The target is an MmcQ-like protein from *Alistipes indistinctus*, possibly one domain of a longer chain, and the binder is a nanobody. The site poses a mixed chemical problem. Greasy leucine, isoleucine and methionine side chains lie close to acidic glutamates and a basic arginine, so a binder has to bury nonpolar surface while still answering the charges around it. Every structure and every ranking here comes from computation; no experiment stands behind any of them.

Target sequence: MDILELREYCLALPLAEETTPFDEMTLVYKVAGKMFLLTDMADFRWINVKCDPDRAVELRDRYAEVKEGYHMNKRHWNTVDMAGNLPEPLIREWILDSYRLVVNSLPRAKRETLLRLLEEDKT

Starting nanobody: QVQLQESGGGLVQPGGSLRLSCAASGFTSRILGERWYRQAPGEEREFVAFIIVRNGRTNYADSVKGRFTISRDNGKNTLYLQMNSLKPEDTAVYFCVAMTLRGKDSWGQGTQVTVSS

Folding the sequences together gives this model.
Amino acid sequence: MDILELREYCLALPLAEETTPFDEMTLVYKVAGKMFLLTDMADFRWINVKCDPDRAVELRDRYAEVKEGYHMNKRHWNTVDMAGNLPEPLIREWILDSYRLVVNSLPRAKRETLLRLLEEDKT
Amino acid sequence: QVQLQESGGGLVQPGGSLRLSCAASGFTSRILGERWYRQAPGEEREFVAFIIVRNGRTNYADSVKGRFTISRDNGKNTLYLQMNSLKPEDTAVYFCVAMTLRGKDSWGQGTQVTVSS
Repeated sequence: MDILELREYCLALPLAEETTPFDEMTLVYKVAGKMFLLTDMADFRWINVKCDPDRAVELRDRYAEVKEGYHMNKRHWNTVDMAGNLPEPLIREWILDSYRLVVNSLPRAKRETLLRLLEEDKT
Repeated sequence: QVQLQESGGGLVQPGGSLRLSCAASGFTSRILGERWYRQAPGEEREFVAFIIVRNGRTNYADSVKGRFTISRDNGKNTLYLQMNSLKPEDTAVYFCVAMTLRGKDSWGQGTQVTVSS
């Protein structure tokens, strides 16, 4: 998966926003003001994604490319090595899981609106 | 919206050089970075080089490191790819791509580079 494919996928998620809040090299993807993915635009070798804490431990045990969140809360974030041999569909699944975790944490009205929009993209 | 126009492709012998250009027009102030990609017939698109507009930081594919140089003239909004020590394996259509903040990536139409003995 190349950074242009990543950007296309993330920006296609309902109301996803791309920002550079820390510096001009770190791309941060947010929904409703909350982060769901971070990466380095200049040297695209990793992504940070939000993950359920128990699932995060399982993924780190199962995949050599998955490590504790780099500069993020290690309980809720994984770092995924993009230079490894992970299947692209699996990486896309983990990005979507991160987006859904953030959406599910939102107040009901926003949560329901975003989940509806996400289902509409499947038709 | 950003429009991109590539130029400078052509036929060259192995060991030769070419300089590709990519002129950007439209809403260019939102460009974060620009990339060169290439695609040979029957192959997937391959990353070649990247430059961040604001700080000039670059990155290259391993296959072109030491031979290709990406640069940008910010005053002209023009991206360059200097290609030296060209090999037959470098034969492809070369595309420039502009990454715009909060926008879709903009692609040029491509320029053919052919390296043949």

Residues are numbered sequentially along each chain. On the target, I3, L4, R7 and L11 lie on a helix, and E17, E18, T19 and L27 lie in strands. Loops supply D2, A16, T20, E24, M25, M41, A42 and D43.

The starting nanobody covers this surface with all three CDRs and some framework. In CDR1, L32 packs against the target's M41, and R35 against its I3 and L4. In CDR2, F50 and I52 cover the target's M25, M41 and A42 between them, the backbone of A42 receives a hydrogen bond from N59, and R54 forms a salt bridge with E24. In CDR3, M99 sits among the target's L4, R7 and M41, L101 rests on E18, and D105 pairs with R7. The backbones of T100 and R102 hydrogen-bond to the target's R7 and E18. Framework residues Y37 and W107 add contacts around the target's D2 and L4.

## Trial 1: L32->F/R54->I

The first mutant joins a CDR1 substitution, L32->F, to a CDR2 substitution, R54->I. It is predicted to bind far more weakly than the starting design, which stays the running best. Before the change, L32 packs on the target's M41 and R54 holds its salt bridge with E24. Afterwards the model offers no reliable placement for either new side chain. Isoleucine cannot carry the charge that arginine offers E24, which probably hurts, but the pair does not show how much each substitution costs.

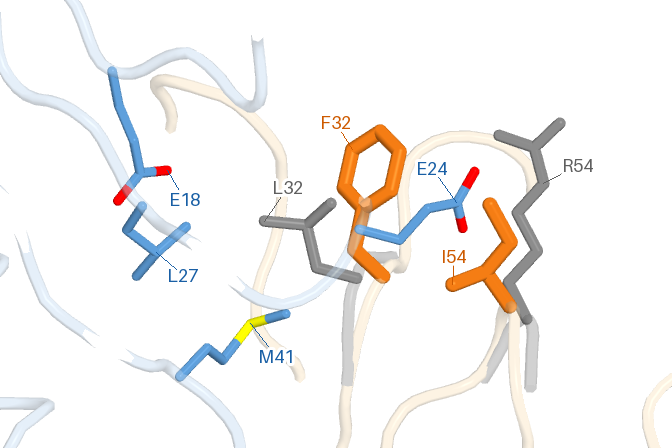
Close-up of L32->F/R54->I laid onto the earlier design's pose, with the old side chains gray, the new ones orange, and the target's E18, E24, L27 and M41 blue. In every panel, a dashed line is a polar contact in that particular model; the text follows the consensus of the predictions, so the two can differ.

## Trial 2: R102->F/D105->S

Both substitutions here fall in CDR3: R102->F and D105->S. The mutant is predicted to bind far more weakly, and the starting design is kept. R102 originally reaches the target's E18 through a backbone hydrogen bond, while D105 touches L4 and forms a salt bridge with R7. Neither replacement has a trustworthy modelled position. Serine is uncharged, so losing the partner for R7 is a likely contributor; the effect of F102 cannot be separated from it here.

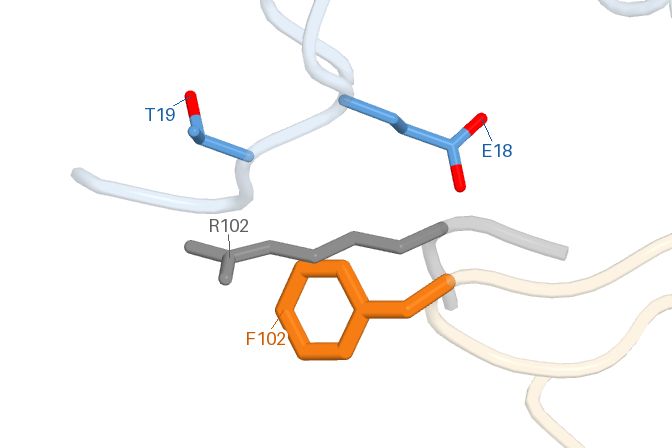
Close-up of R102->F beside the target's E18 and T19.

## Trial 3: R54->Y/N55->T

This mutant changes two neighbors in CDR2, R54->Y and N55->T. Its predicted binding is again far weaker than that of the running best, still the starting design. R54 is the residue facing the target's E24, whereas N55 makes only marginal contact with M25. The predicted complex is too uncertain to place Y54 or T55. Tyrosine is bulky and lacks arginine's positive charge, so it may suit the acidic neighbor poorly, though N55->T could also contribute.

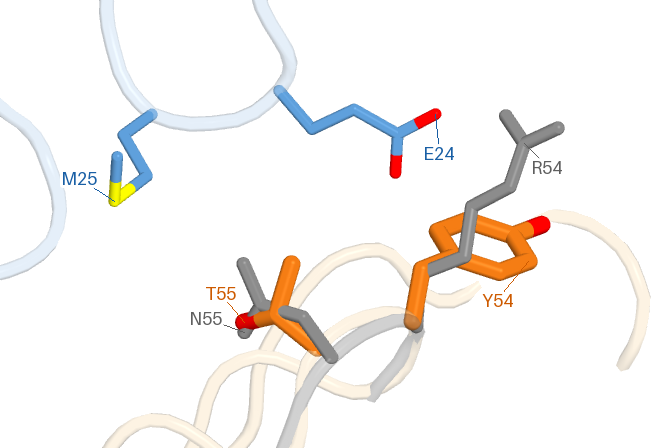
Close-up of R54->Y/N55->T laid onto the earlier design's pose, near the target's E24 and M25.

## Trial 4: R54->P

Now R54 changes alone, to proline. The mutant is predicted to bind about as tightly as the starting design, which is not replaced. P54 still packs against the target's E24 but can no longer form the salt bridge, and R102 in CDR3 gains packing on E18. The near-equal result suggests that the salt bridge at 54 is not indispensable, perhaps because contact with E24 survives without it.

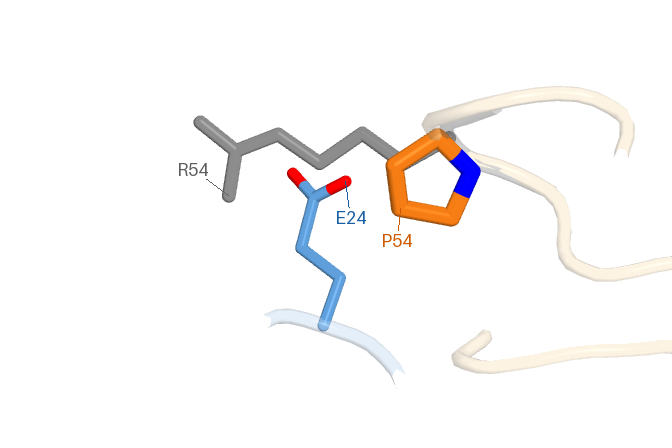
Close-up of R54->P next to the target's E24.

## Trial 5: D105->S

D105->S, seen earlier in a pair, is tested by itself. It is predicted to bind far more weakly, and the starting design carries on. In CDR3, D105 packs on the target's L4 and forms a salt bridge with R7; S105 has no dependable pose. Serine is polar but neutral, so it cannot replace the charge pairing with R7. This single substitution is enough to produce a large predicted loss, which makes it a sufficient explanation for the earlier pair, although R102->F may still have added to the damage.

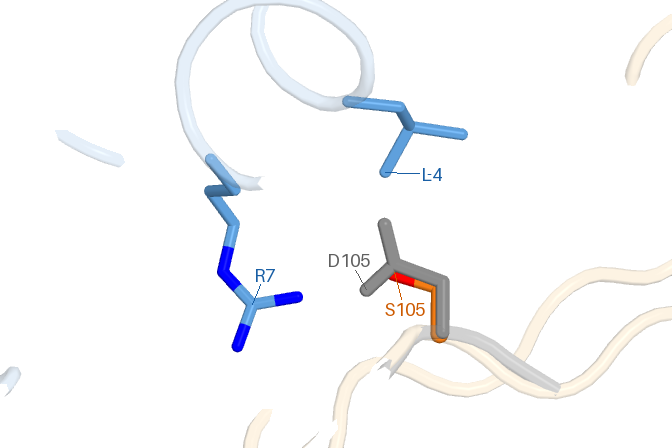
Close-up of D105->S laid onto the earlier design's pose, with the target's L4 and R7.

## Trial 6: R57->Y/D105->M

R57->Y in CDR2 is combined with D105->M in CDR3. This mutant is predicted to bind more weakly than the running best, and neither substitution is carried forward. R57 had packed on the target's M25, and D105 had held R7 and touched L4. The prediction does not place Y57 or M105 with confidence. Methionine could suit a greasy neighbor such as L4, but it has no charge to offer R7, a plausible reason for the loss. The contribution of R57->Y remains unknown.

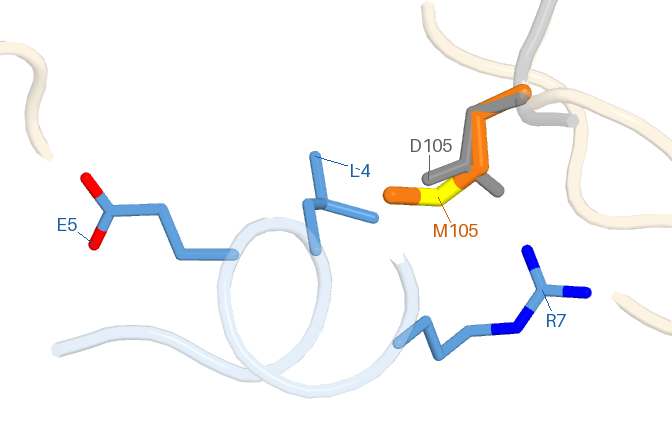
Close-up of D105->M near the target's L4, E5 and R7.

## Trial 7: R54->K

The next substitution, R54->K, exchanges one positively charged side chain for another in CDR2. It is predicted to bind more tightly, so K54 is carried forward in a new running best. K54 keeps its packing on the target's E24, although the salt bridge that R54 made is no longer counted. Elsewhere, R102 gains packing on E18. Lysine keeps a positive charge near the glutamate, which probably suits it, but these contacts do not fully explain why it should outrank arginine.

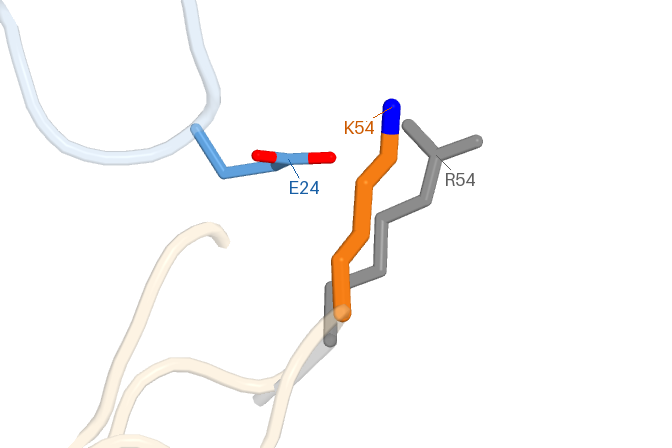
Close-up of R54->K beside the target's E24.

## Trial 8: D105->V

With K54 in place, D105->V puts a nonpolar side chain at the CDR3 position facing the target's R7. The mutant is predicted to bind far more weakly, and the K54 design remains the running best. D105 forms a salt bridge with R7 in that design, while V105 has no clear modelled placement. Valine is uncharged, so it leaves the arginine without its acidic partner, the likeliest source of the loss.

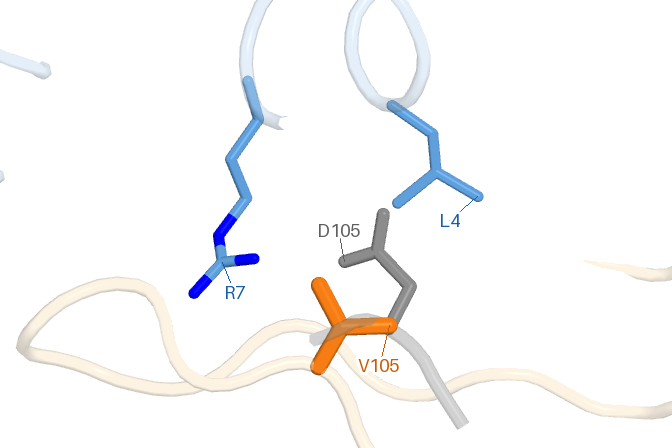
Close-up of D105->V near the target's L4 and R7.

## Trial 9: T100->V

T100->V replaces a small polar CDR3 side chain with a nonpolar one of similar size. It is predicted to bind more tightly, and V100 joins K54 in the running best. The listed contact is the same before and after: the backbone of residue 100 hydrogen-bonds to the target's R7. That bond does not come from the side chain, which fits its survival. The contacts leave the improvement itself unexplained.

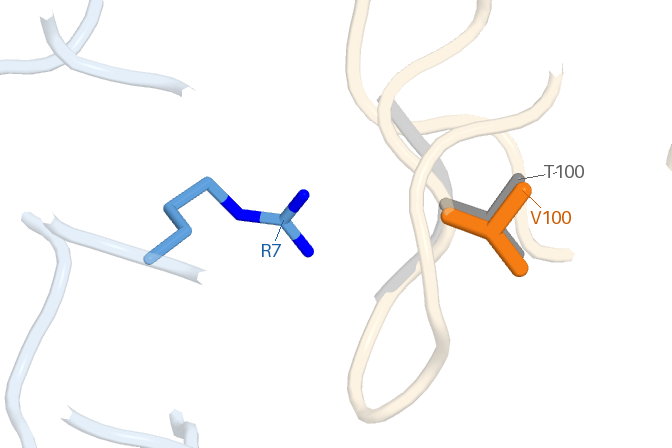
Close-up of T100->V with the target's R7.

## Trial 10: L32->G/K54->H

This mutant pairs L32->G in CDR1 with K54->H in CDR2. It is predicted to bind far more weakly, so both L32 and K54 are retained. L32 had packed on the target's M41 and K54 on E24; neither G32 nor H54 has a confident position in the model. Glycine has no side chain with which to cover M41, a probable cost, but the share belonging to histidine cannot be isolated.

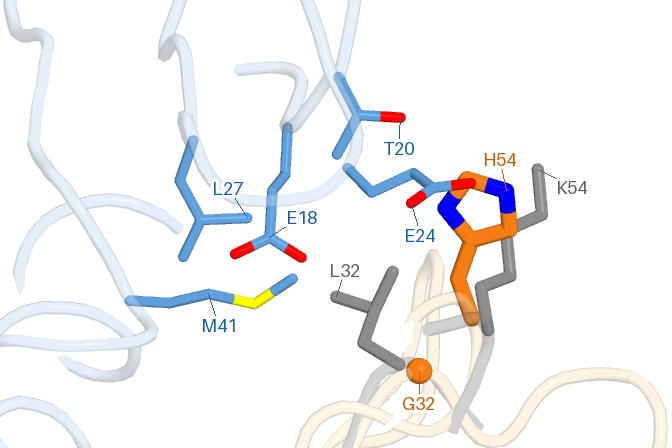
Close-up of L32->G/K54->H laid onto the earlier design's pose, around the target's E18, T20, E24, L27 and M41.

## Trial 11: L32->Y/L101->K

L32->Y in CDR1 is tried together with L101->K in CDR3. The mutant is predicted to bind more weakly, and the running best is unchanged. Y32 actually touches more of the target than L32 did, reaching E18, T20 and L27 as well as M41, and R35 gains a hydrogen bond to the backbone of M41. Against that, K101 has no lasting contact, R102 loses its hydrogen bond and packing at E18, and G103 loses its backbone hydrogen bond to R7. The CDR3 losses probably outweigh the CDR1 gains, though the pair does not say which substitution causes them.

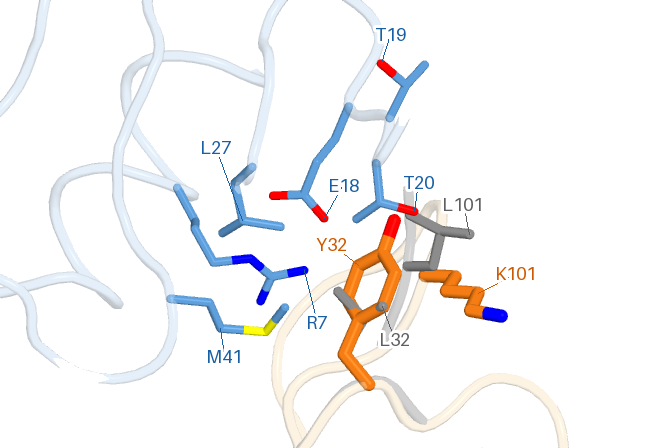
Close-up of L32->Y/L101->K among the target's R7, E18, T19, T20, L27 and M41.

## Trial 12: M99->L

M99->L swaps one nonpolar CDR3 side chain for another. Predicted binding is about the same, and the running best keeps M99. The methionine packs on the target's L4, R7 and M41; the leucine holds on to L4 and R7 but gives up M41. Both side chains are greasy and similar in size, which may be why losing one contact costs so little.

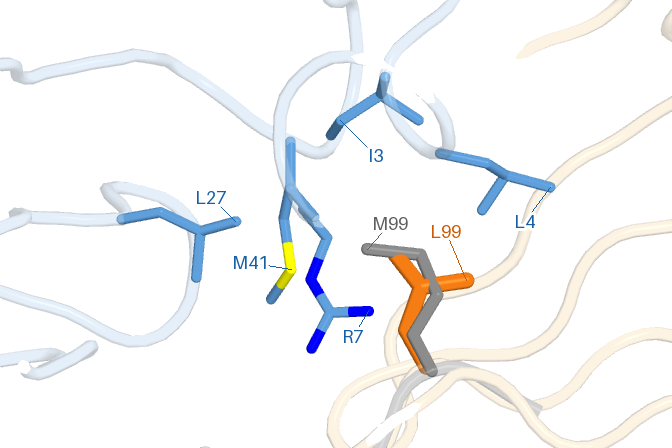
Close-up of M99->L near the target's I3, L4, R7, L27 and M41.

## Trial 13: R102->P

At R102 in CDR3, proline is substituted alone. The mutant is predicted to bind more weakly, so R102 stays. In the running best, this residue's backbone hydrogen-bonds to the target's E18 and its side chain packs there too. P102 keeps no stable contact with the target. Proline's small, rigid ring probably fails to support the interaction with E18.

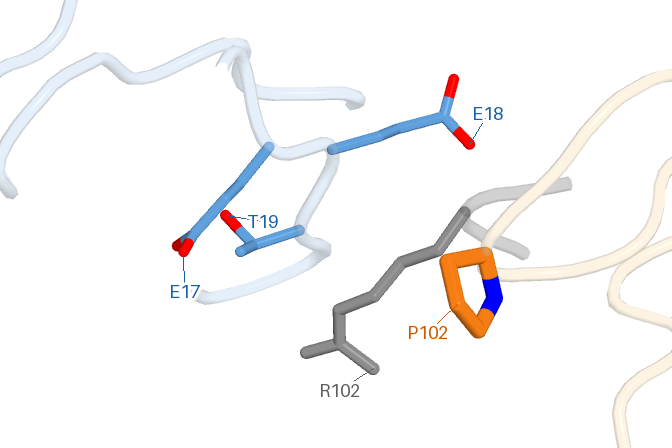
Close-up of R102->P beside the target's E17, E18 and T19.

## Trial 14: I52->W

I52->W places a large aromatic side chain in CDR2. It is predicted to bind far more weakly, and I52 is kept. The isoleucine packs on the target's M25 and A42, whereas W52 cannot be placed reliably. Both side chains are largely nonpolar, so size is the more likely difficulty: tryptophan may simply be too big for this spot.

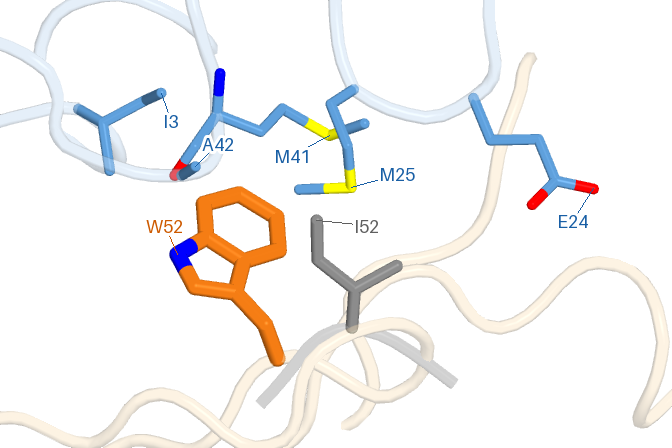
Close-up of I52->W near the target's I3, E24, M25, M41 and A42.

## Trial 15: L101->V/G103->A

Two small CDR3 changes, L101->V and G103->A, are made together. The mutant is predicted to bind more weakly, leaving the running best as it was. V101 loses the steady packing that L101 had on the target's E18. A103 loses the backbone hydrogen bond to R7 and only grazes R7 and L11, while neighboring R102 drops both its contacts with E18. Valine's shorter side chain may reach E18 less well, but the pair does not separate that from the effect of G103->A.

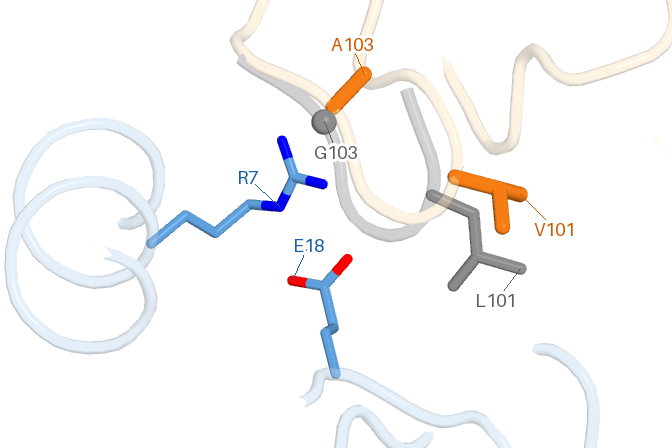
Close-up of L101->V/G103->A with the target's R7 and E18.

## Trial 16: L32->N

L32->N introduces a polar side chain in CDR1. It is predicted to bind far more weakly, so leucine remains. N32 still packs on the target's M41, and N59 gains packing on A42. However, R57 loses its contact with A42, and R102 loses both its hydrogen bond and its packing at E18. Polar asparagine is probably a poorer neighbor for greasy M41 than leucine, even where the two still touch.

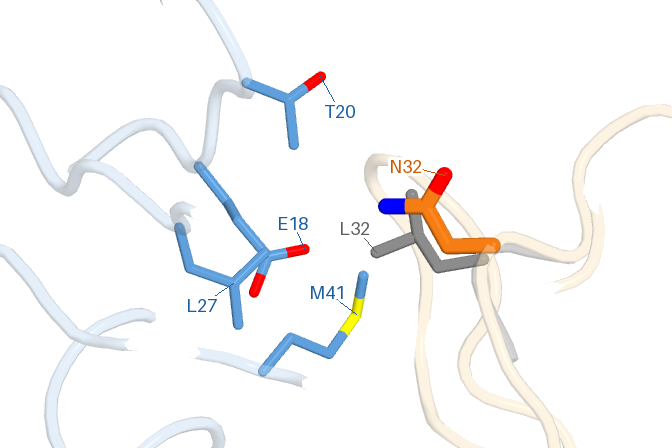
Close-up of L32->N near the target's E18, T20, L27 and M41.

## Trial 17: R102->N/G103->V

R102->N and G103->V alter adjacent CDR3 residues. The mutant is predicted to bind more tightly, and both substitutions enter the running best. N102 keeps the backbone hydrogen bond and the packing at the target's E18, and its side chain adds a hydrogen bond to the E18 backbone. V103 preserves the backbone hydrogen bond to R7, while R57 loses packing on A42. The extra polar contact from asparagine may help, but the gain belongs to the pair until each substitution is tested alone.

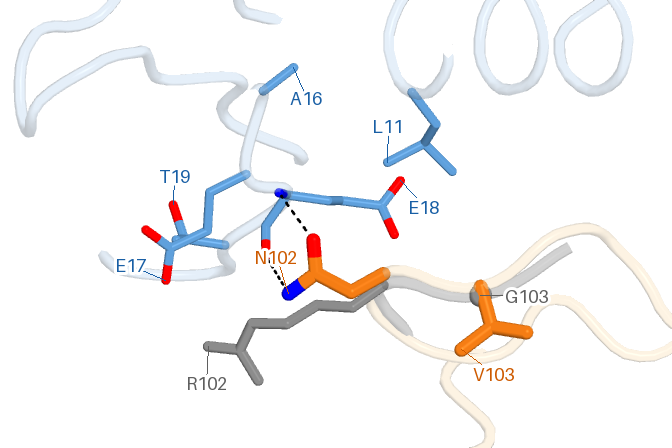
Close-up of R102->N/G103->V around the target's L11, A16, E17, E18 and T19.

## The final design

The last mutant is the overall best. It carries R54->K, T100->V, R102->N and G103->V, and is predicted to bind far more tightly than the starting design, with a confidently modelled interface.

Final sequence: QVQLQESGGGLVQPGGSLRLSCAASGFTSRILGERWYRQAPGEEREFVAFIIVKNGRTNYADSVKGRFTISRDNGKNTLYLQMNSLKPEDTAVYFCVAMVLNVKDSWGQGTQVTVSS

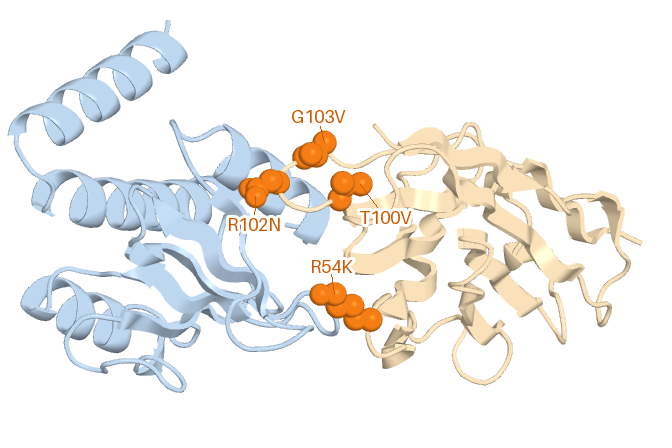
The whole final complex, with the target pale blue, the binder pale orange, and the side chains that differ from the start shown as orange spheres.

## What this target wants from a binder

The predictions favor an acidic side chain at 105, facing the target's R7. Serine and valine each bring a large predicted loss on their own, and methionine also fares worse, though alongside R57->Y. Aspartate is the only acid tested there.

They also favor compact, nonpolar side chains against the methionine-rich patch. Leucine at 32 is the best choice seen: asparagine fails alone, while phenylalanine, glycine and tyrosine fail only in pairs. Isoleucine at 52 outranks bulky tryptophan. At 99, methionine and leucine look interchangeable.

Near the target's E24, lysine at 54 ranks above arginine, and proline roughly matches arginine. Isoleucine, tyrosine and histidine appear only in losing pairs, so the case against them is weaker.

Along CDR3, the favored designs keep the backbone hydrogen bonds to the target's R7 and E18. Valine suits 100, for reasons the contacts do not reveal. Asparagine at 102 and valine at 103 do well together, while proline at 102 is best avoided. Leucine at 101 is worth keeping, since lysine and valine both lose there, though each came with another substitution.